# Antibody Fv variants against a Capnocytophaga lipocalin-like domain-containing protein

Target, a lipocalin-like domain-containing protein from Capnocytophaga: MKKTILLLVAIFAMVACGKSDDKGDGGSSSGKFNPPNWIQGKWLNKSAGGNIGYEFAKNDICIIANATTLCYGSGVNADFITNVKEESTDKVYKVSFTVSGTTMKSYEFTKVSDKTITSNEHPGMILTKQ

Starting Fv, with heavy (HC) and light (LC) chains each numbered sequentially: VH: EVQLVQSGAEVKKPGESLKISCKGSGYSFTNYNIGWVRQMPGKGLEWMGIIMPVEDAPRYSPSFQGQVTISADKSITTAYLQWSSLKASDTAMYYCARHLTGKPWGYAYWGQGTLVTVSS VL: DIVMTQTPLSSPVTLGQPASISCRSSQSLLDSNGNAPLSWLQQRPGQPPRLLIYKASTRFSGVPDRFSGSGAGTDFTLKISRVEAEDVGVYYCMQSYRIPITFGGGTKVEIK

Modelled complex:
Amino acid sequence: MKKTILLLVAIFAMVACGKSDDKGDGGSSSGKFNPPNWIQGKWLNKSAGGNIGYEFAKNDICIIANATTLCYGSGVNADFITNVKEESTDKVYKVSFTVSGTTMKSYEFTKVSDKTITSNEHPGMILTKQ
Amino acid sequence: EVQLVQSGAEVKKPGESLKISCKGSGYSFTNYNIGWVRQMPGKGLEWMGIIMPVEDAPRYSPSFQGQVTISADKSITTAYLQWSSLKASDTAMYYCARHLTGKPWGYAYWGQGTLVTVSS
Amino acid sequence: DIVMTQTPLSSPVTLGQPASISCRSSQSLLDSNGNAPLSWLQQRPGQPPRLLIYKASTRFSGVPDRFSGSGAGTDFTLKISRVEAEDVGVYYCMQSYRIPITFGGGTKVEIK
């Protein structure tokens, strides 16, 4: 178990934890973002002032303001994104990244129910799965 | 209706500065990237760069990096393309364009173009 | 940079006959979500470019159904099933997968 197994575990852990997205590979290589399965989908708060929310895909994070959507991991938009850090549990998804090397974004989403989440960007607001 | 309206044609001499504009209307300006495309006389399309106005974040084609400045003024929903010192080889048609969605699925909306003529 | 190679350079076509334009990218155009950020533009004489097709095969609103796009990976095709006089112009493929965005060299469609 001892030294040899620990070395193999450390090697595999580093390989398994190595999610570099600075290397663009052809085909279905890993993207910049890996949202957990439970958050994938579109989440909105619908109000008289308009729709606010997020969309999470297998490898993308999008912000939604009314009828418009900006997706950070899509095509050329991903080339603006560096320093991605993600942490997730079955109830919390945290993600931070830098835009154009200067602007830091930091998001934390908390599962309230199977169909509702909250966001640190909108305290007190409930976002409902669409 | 989404519209991109560019500033008028320019006739300049080498060494002069120039700033041309692209005003967006009919949509939420900050949530869509604006690209700039050059077309030299009788030639194809060349992508110059893009700005993500919500992040105030320009990115450039390597061929144009350091040659032009791309900027935006969100308060008047306008993107800009600027030269500090024009060359005769900058004579071309310049288009601004917006992607169809916040995903970069193609340039669905185009300005009418700004013809820039640089000659001594 | 992703190089977009377009063929043919010129496509003279009899009215009512089909035209086919090929575009090959130097890298696969498949993003991490399975989309192909490949589009086709039409530029009529004296006009700005116009979007025809996006995501390789999706027709933009208001584009006649005689225009169709196909392909995946590195090989893409634009077809015009029956060329009309208004289809005269230059057609470009464009990739928006990686910066810099790049265009094909163009294909001139003209009536012979």
């Amino acid at each position: 178990m001892k030294k040899t197994i620990l070395l193999l575990v450390a090697i595999f852990a580093m390989v398994a934890c190595g999610k570099s997205d600075d290397k663009g590979d052809g085909g279905s290589s890993s993207g910049k973002f890996n949202p957990p399965n439970w958050i994938q989908g579109k989440w909105l708060n619908k109000s008289a002032g308009g729709n606010i929310g997020y969309e999470f895909a297998k490898n993308d994070i999008c912000i939604i303001a009314n009828a418009t959507t900006l997706c950070y991991g899509s095509g050329v938009n991903a080339d603006f994104i560096t320093n991605v850090k993600e942490e997730s549990t079955d109830k919390v998804y945290k993600v931070s990244f830098t835009v154009s090397g200067t602007t830091m974004k930091s998001y934390e989403f908390t599962k309230v129910s199977d169909k509702t989440i909250t966001s640190n960007e909108h305290p007190g607001m409930i976002l409902t799965k669409q | 209706e989404v519209q991109l309206v560019q500033s008028g044609a320019e006739v300049k001499k080498p060494g002069e500065s120039l700033k041309i504009s692209c005003k967006g209307s009919g949509y939420s300006f900050t949530n869509y990237n604006i690209g700039w495309v050059r077309q030299m006389p009788g030639k194809g399309l060349e992508w110059m760069g893009i700005i993500m106005p919500v992040e105030d974040a320009p990115r450039y084609s390597p061929s144009f990096q350091g040659q032009v400045t791309i900027s935006a003024d969100k308060s008047i929903t306008t993107a800009y393309l600027q030269w500090s010192s024009l060359k005769a080889s900058d004579t071309a048609m310049y288009y601004c364009a917006r992607h169809l969605t916040g995903k970069p699925w193609g340039y669905a909306y185009w300005g009418q173009g700004t013809l820039v003529t640089v000659s001594s | 940079d992703i190089v977009m190679t377009q063929t043919p350079l010129s496509s003279p076509v009899t009215l009512g006959q089909p035209a086919s334009i090929s575009c090959r990218s130097s890298q696969s155009l498949l993003d991490s979500n399975g989309n192909a950020p490949l589009s086709w533009l039409q530029q009529r004489p004296g006009q700005p470019p116009r979007l025809l097709i996006y995501k390789a095969s999706t027709r933009f609103s208001g584009v006649p159904d005689r225009f169709s796009g196909s392909g995946a990976g590195t090989d893409f095709t634009l077809k015009i099933s029956r060329v009309e006089a208004e289809d005269v112009g230059v057609y470009y493929c464009m990739q928006s997968y990686r910066i810099p965005i790049t265009f094909g060299g163009g294909t001139k469609v003209e009536i012979k």

All structures and binding effects here are computed, not measured.

## 1. HC N31→V

It seems from the prediction that the HC N31→V variant binds the target less strongly than the parent sequence, here the starting Fv. This CDR-H1 swap replaces a polar amide with a branched hydrophobe. Neither design docks reliably, so contacts cannot explain the loss, and the swap is dropped.

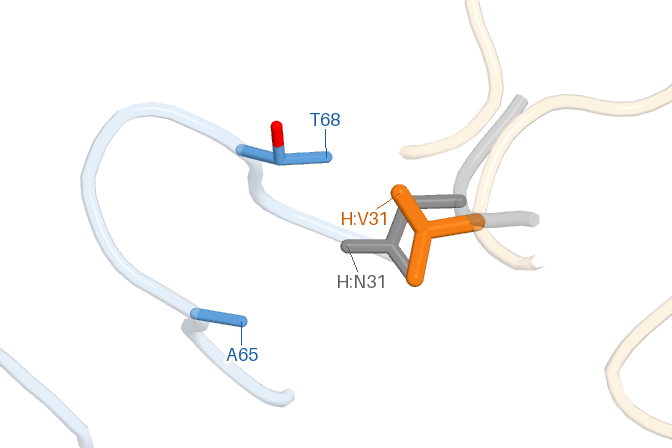
HC N31→V beside target A65 and T68, with the old side chain gray, the new one orange and target residues blue. In every panel, a dashed line is a polar contact in that particular model; some don't hold up in repeat predictions, and the text doesn't count them.

## 2. HC E55→T/LC N33→I

In terms of predicted binding, HC E55→T/LC N33→I is a step backward from the parent sequence. CDR-H2 loses a negative charge and CDR-L1 an amide. The pose remains uncertain and neither swap is tested alone, so both are dropped without individual blame.

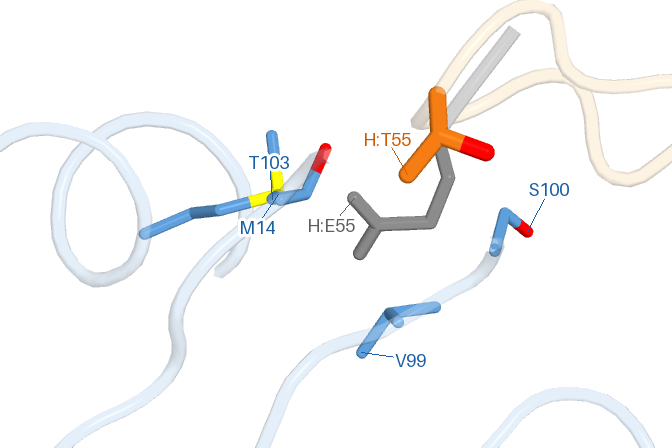
HC E55→T with target M14, V99, S100 and T103, the old binder overlaid on the new pose.

## 3. HC R59→Y

Put simply, HC R59→Y is expected to make this binder stick less tightly. An aromatic ring replaces a flexible, positive side chain in CDR-H2, with no dependable complex to show the consequences. Arginine stays.

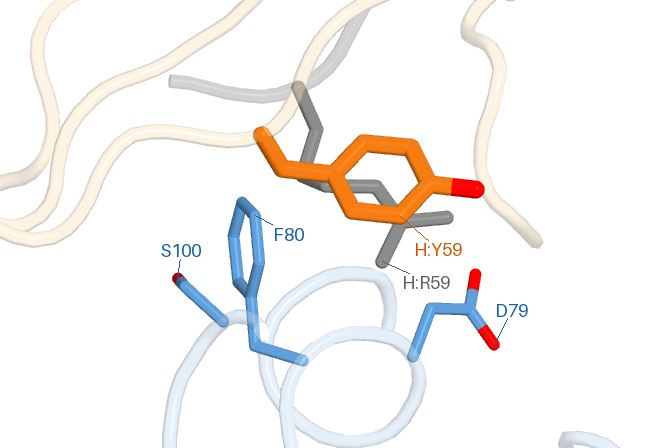
HC R59→Y with target D79, F80 and S100.

## 4. LC R98→V

The LC R98→V variant seems, as modelled, to bind less strongly than the parent sequence. Valine removes charge and reach from CDR-L3, but the placement is too uncertain to say which matters. The candidate is set aside.

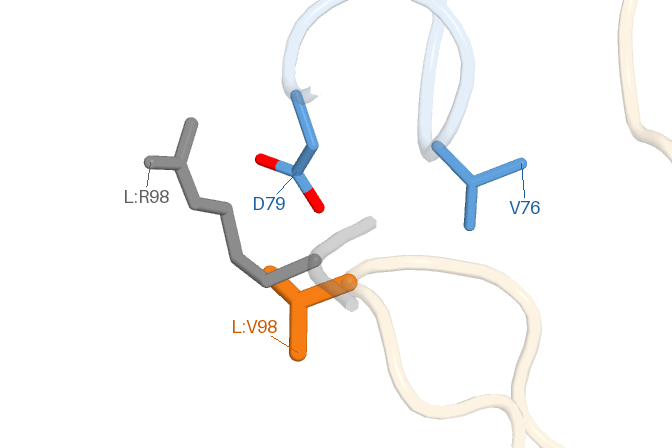
LC R98→V with target V76 and D79.

## 5. HC A57→L/G102→E

For computed binding, HC A57→L/G102→E is a setback relative to the parent sequence. It adds hydrophobic bulk to CDR-H2 and an acid to CDR-H3 without settling the pose. Neither swap is kept.

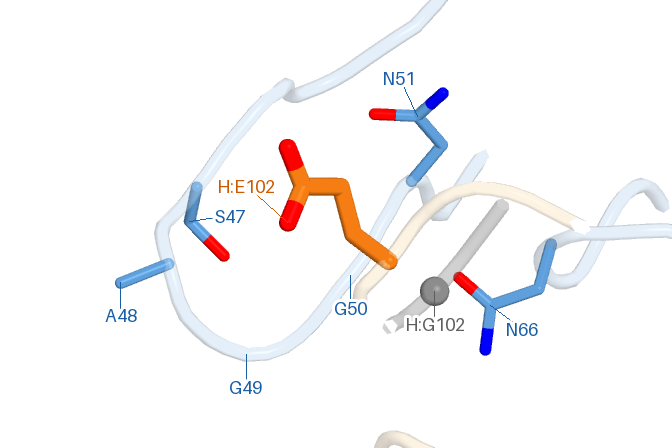
HC G102→E with target S47 through N51 and N66, the old binder overlaid on the new pose.

## 6. LC D31→A

In short, LC D31→A loosens the binder's predicted hold. It removes a CDR-L1 carboxylate whose partners, if any, cannot be read from such uncertain docking. Aspartate stays.

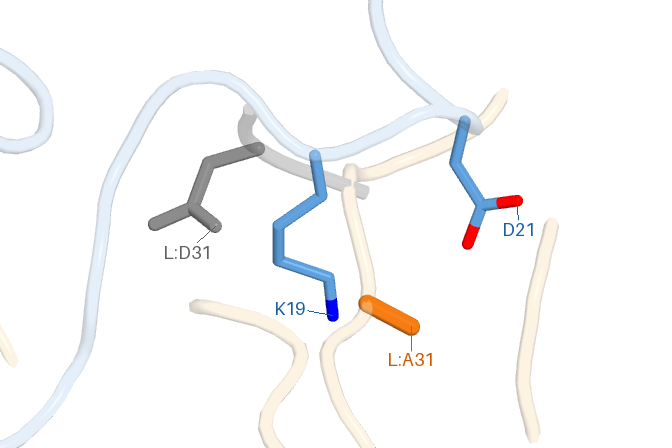
LC D31→A with target K19 and D21, the old binder overlaid on the new pose.

## 7. HC G102→E

On its own, HC G102→E appears to give weaker predicted binding than the parent sequence. CDR-H3 may need glycine's small size or backbone freedom, though no trustworthy pose confirms this. Glycine is retained.

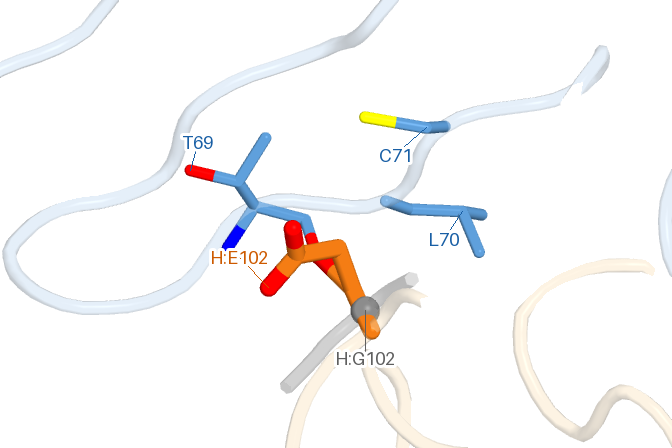
HC G102→E with target T69, L70 and C71.

## 8. HC A57→I

In terms of modelled binding, HC A57→I is a step down from the parent sequence and is dropped. Both candidates with a larger hydrophobe at this CDR-H2 position fare worse. Room may be limited, but the docking is still unresolved.

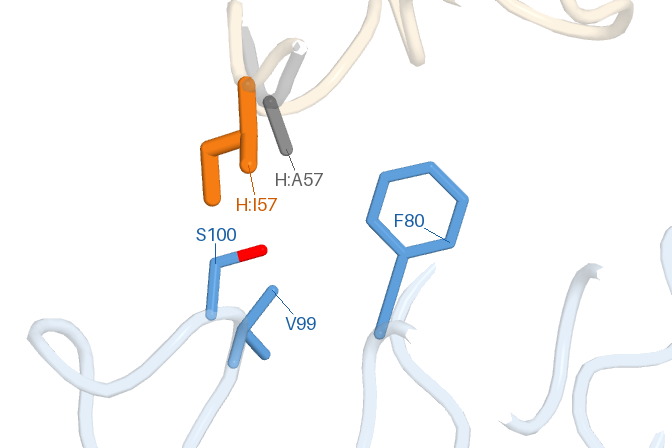
HC A57→I with target F80, V99 and S100, the old binder overlaid on the new pose.

## 9. HC Y32→R

Put simply, HC Y32→R is predicted to make this binder stick far more tightly. The Fv now takes a well-defined position, with HC R32 in CDR-H1 resting against target T68 and hydrogen bonding to the backbone of target T69. Arginine is long, flexible and rich in donors, which plausibly lets it reach a backbone carbonyl on this strand. This candidate becomes the parent sequence.

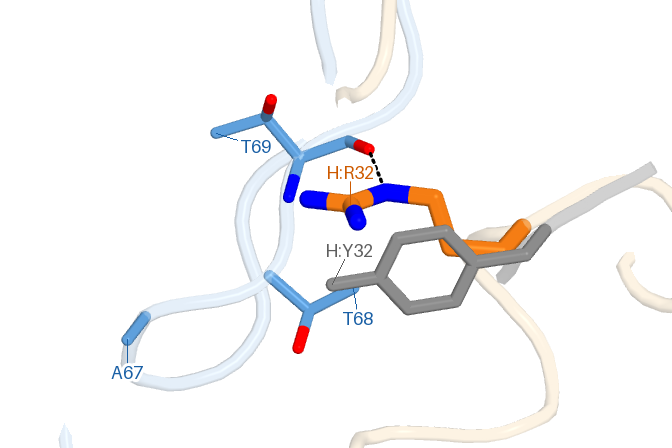
HC Y32→R with target A67, T68 and T69.

## 10. HC N31→Y/H99→E

It seems that the HC N31→Y/H99→E variant binds more strongly in the prediction than the parent sequence. HC N31 lies against target I63 and T68 and hydrogen bonds to the latter's backbone. Tyrosine gives up that bond but extends the packing to target A65. In CDR-H3, HC 99 only grazes target V76, before and after.

Elsewhere, HC P104 meets target N77 and LC N33 gains a hydrogen bond to target N59, while HC V54 leaves target I63. A broad ring covering the strand surface is an appealing explanation, but neither swap is isolated. Both carry forward.

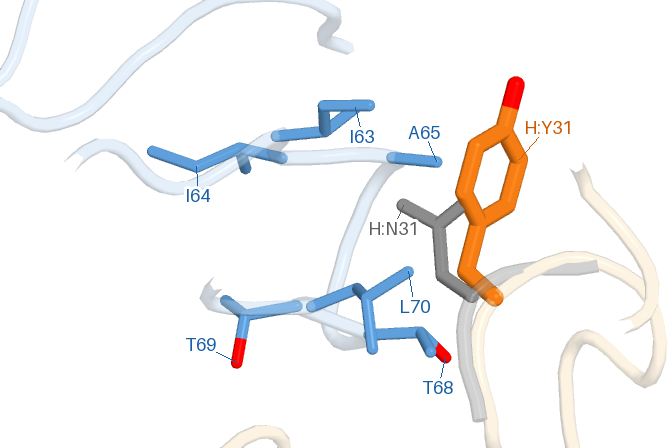
HC N31→Y with target I63, A65, T68 and neighbouring residues.

## 11. HC R32→Y

In terms of predicted binding, the reversion HC R32→Y is a step backward from the parent sequence. Tyrosine contacts and hydrogen bonds to target T68, but arginine's bond to the target T69 backbone is gone. Also lost are HC S28 against target T68, HC P104 against target N77 and the bond from LC N33 to target N59. Arginine may therefore help seat the wider interface, and it stays.

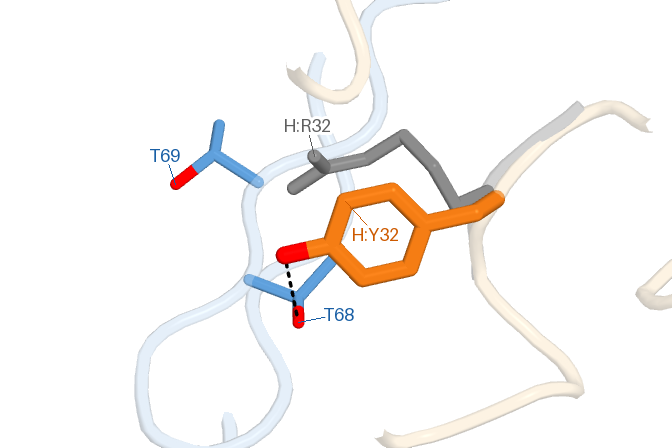
HC R32→Y with target T68 and T69.

## 12. HC Y31→R

Simply stated, HC Y31→R weakens the expected grip on the target. Arginine still covers target I63, A65 and T68. HC V54 regains target I63 and HC G102 forms a main-chain hydrogen bond with target T69, while LC N33 loses its bond to target N59. These mixed changes do not clearly explain the loss, although a rigid ring may suit this largely nonpolar patch better than a charged chain. Tyrosine stays.

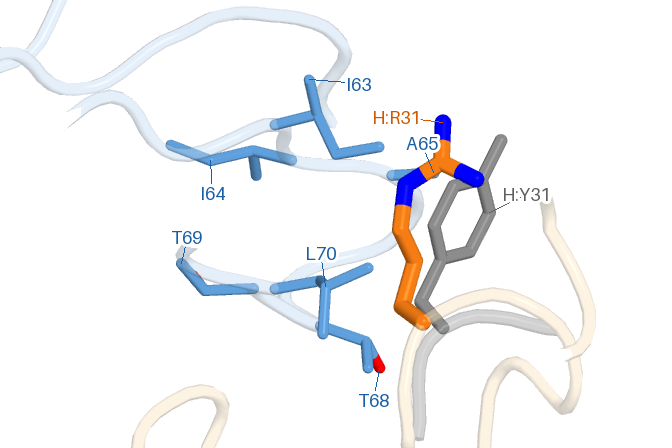
HC Y31→R with target I63, A65, T68 and neighbouring residues.

## 13. HC M52→Y

The HC M52→Y variant appears, by computation, to bind far less strongly than the parent sequence. This CDR-H2 methionine nestles among target L70, Y72, N77 and F80, and with tyrosine the Fv no longer docks convincingly. A flexible thioether probably fits a space that cannot take a wide, stiff ring. The swap is rejected.

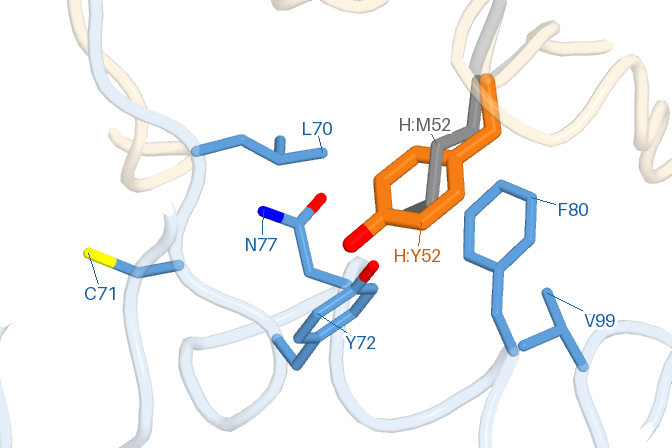
HC M52→Y with target residues including L70, Y72, N77 and F80, the variant overlaid on the earlier design's pose.

## 14. LC Y97→L

For predicted binding, LC Y97→L is neither a clear gain nor a clear loss relative to the parent sequence. Either residue at this CDR-L3 position hydrogen bonds to target V76, backbone to backbone. That interaction does not use the side chain, which likely explains the tolerance. The parent sequence keeps tyrosine.

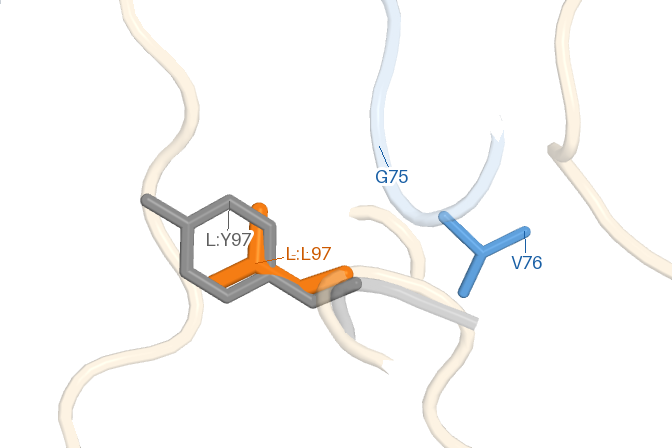
LC Y97→L with target G75 and V76.

## 15. LC I99→V

Put simply, LC I99→V makes the modelled binder stick far less tightly. From CDR-L3, isoleucine lies against V76, D79 and F80 on a target helix, and its backbone hydrogen bonds to target D79. Valine, one carbon smaller, keeps these except for target F80, while HC R59 picks up contact with target D79. Poorer hydrophobic filling is a plausible cause, though the penalty is large for so small a change. Isoleucine stays.

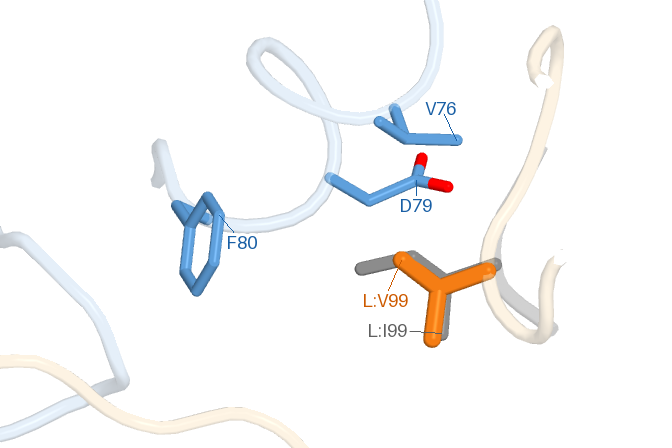
LC I99→V with target V76, D79 and F80.

## 16. HC P58→T

It seems that the HC P58→T variant has stronger predicted binding than the parent sequence. Both residues hydrogen bond through their backbone to target S100, so the contacts do not explain the gain. Releasing proline's ring constraint may let CDR-H2 sit more comfortably against this target loop. The swap carries forward.

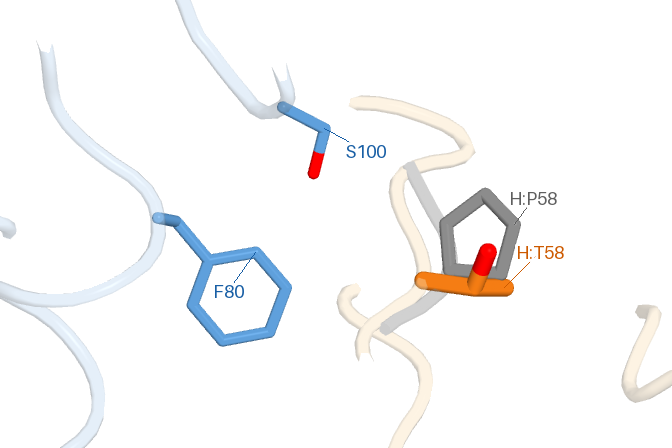
HC P58→T with target F80 and S100.

## 17. LC I99→N

In terms of computed binding, LC I99→N is a step back from the parent sequence. Isoleucine here touches target V76 and D79, but no longer F80. Asparagine preserves those contacts and the backbone bond, and adds hydrogen bonds to target D79 and the target V76 backbone.

The heavy chain's contacts also shift. HC S28 gains hydrogen bonds with target A65 and T68, HC R32 replaces HC Y31 against target T68, and HC T58 loses its bond to target S100. The new bonds may not repay the cost of stripping water from an amide beside target V76. Isoleucine is retained.

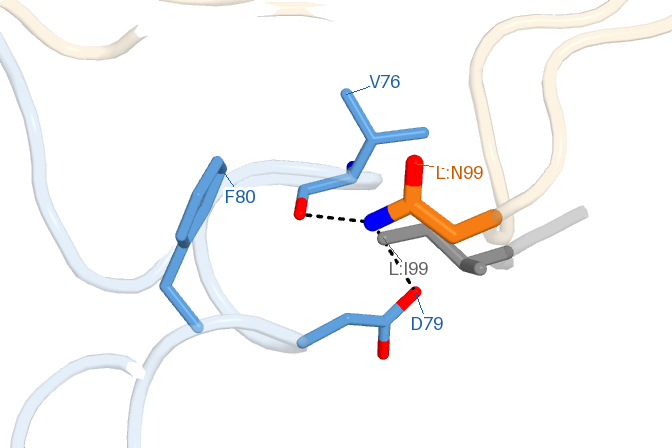
LC I99→N with target V76, D79 and F80.

## The resulting design and what the target wants

Candidate 16 is the best overall, carrying HC N31→Y/Y32→R/P58→T/H99→E, and is predicted to bind far more strongly than the start.

Its sequence: VH: EVQLVQSGAEVKKPGESLKISCKGSGYSFTYRNIGWVRQMPGKGLEWMGIIMPVEDATRYSPSFQGQVTISADKSITTAYLQWSSLKASDTAMYYCARELTGKPWGYAYWGQGTLVTVSS VL: DIVMTQTPLSSPVTLGQPASISCRSSQSLLDSNGNAPLSWLQQRPGQPPRLLIYKASTRFSGVPDRFSGSGAGTDFTLKISRVEAEDVGVYYCMQSYRIPITFGGGTKVEIK

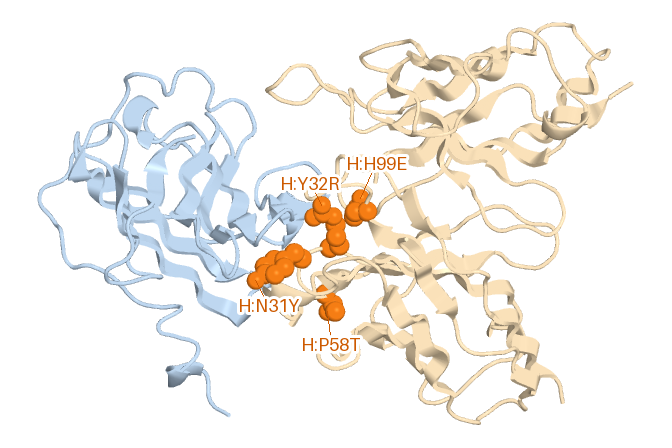
The whole final complex, with the target pale blue, the binder pale orange and side chains that differ from the start as orange spheres.

Along the target's strand surface, the predictions favor arginine at HC 32 to reach the target T69 backbone, and tyrosine at HC 31 to cover target I63, A65 and T68. Around the target helix, they favor closely fitted hydrophobes: methionine at HC 52 among target L70, Y72, N77 and F80, and isoleucine at LC 99 against target V76 and D79. Threonine is preferred to proline at HC 58, LC 97 tolerates leucine, and the contribution of HC E99 remains unknown.

The final model also suggests why several starting residues are worth keeping. HC G102 hydrogen bonds through its backbone to target C71 and N77, and the small HC A57 sits against target F80. HC R59 touches that same ring and bonds to the target D79 backbone. HC E55 forms a salt bridge with target K105 and LC N33 a hydrogen bond with target N59, although these positions are only tested together.

The predictions argue most strongly against tyrosine's bulk at HC 52 and a shorter hydrophobe at LC 99. They also disfavor an amide at LC 99, enlarging HC A57 or G102, and the charge-removing swaps at HC R59, LC D31 and LC R98. Near the target helix, fit appears to count for more than extra hydrogen bonds.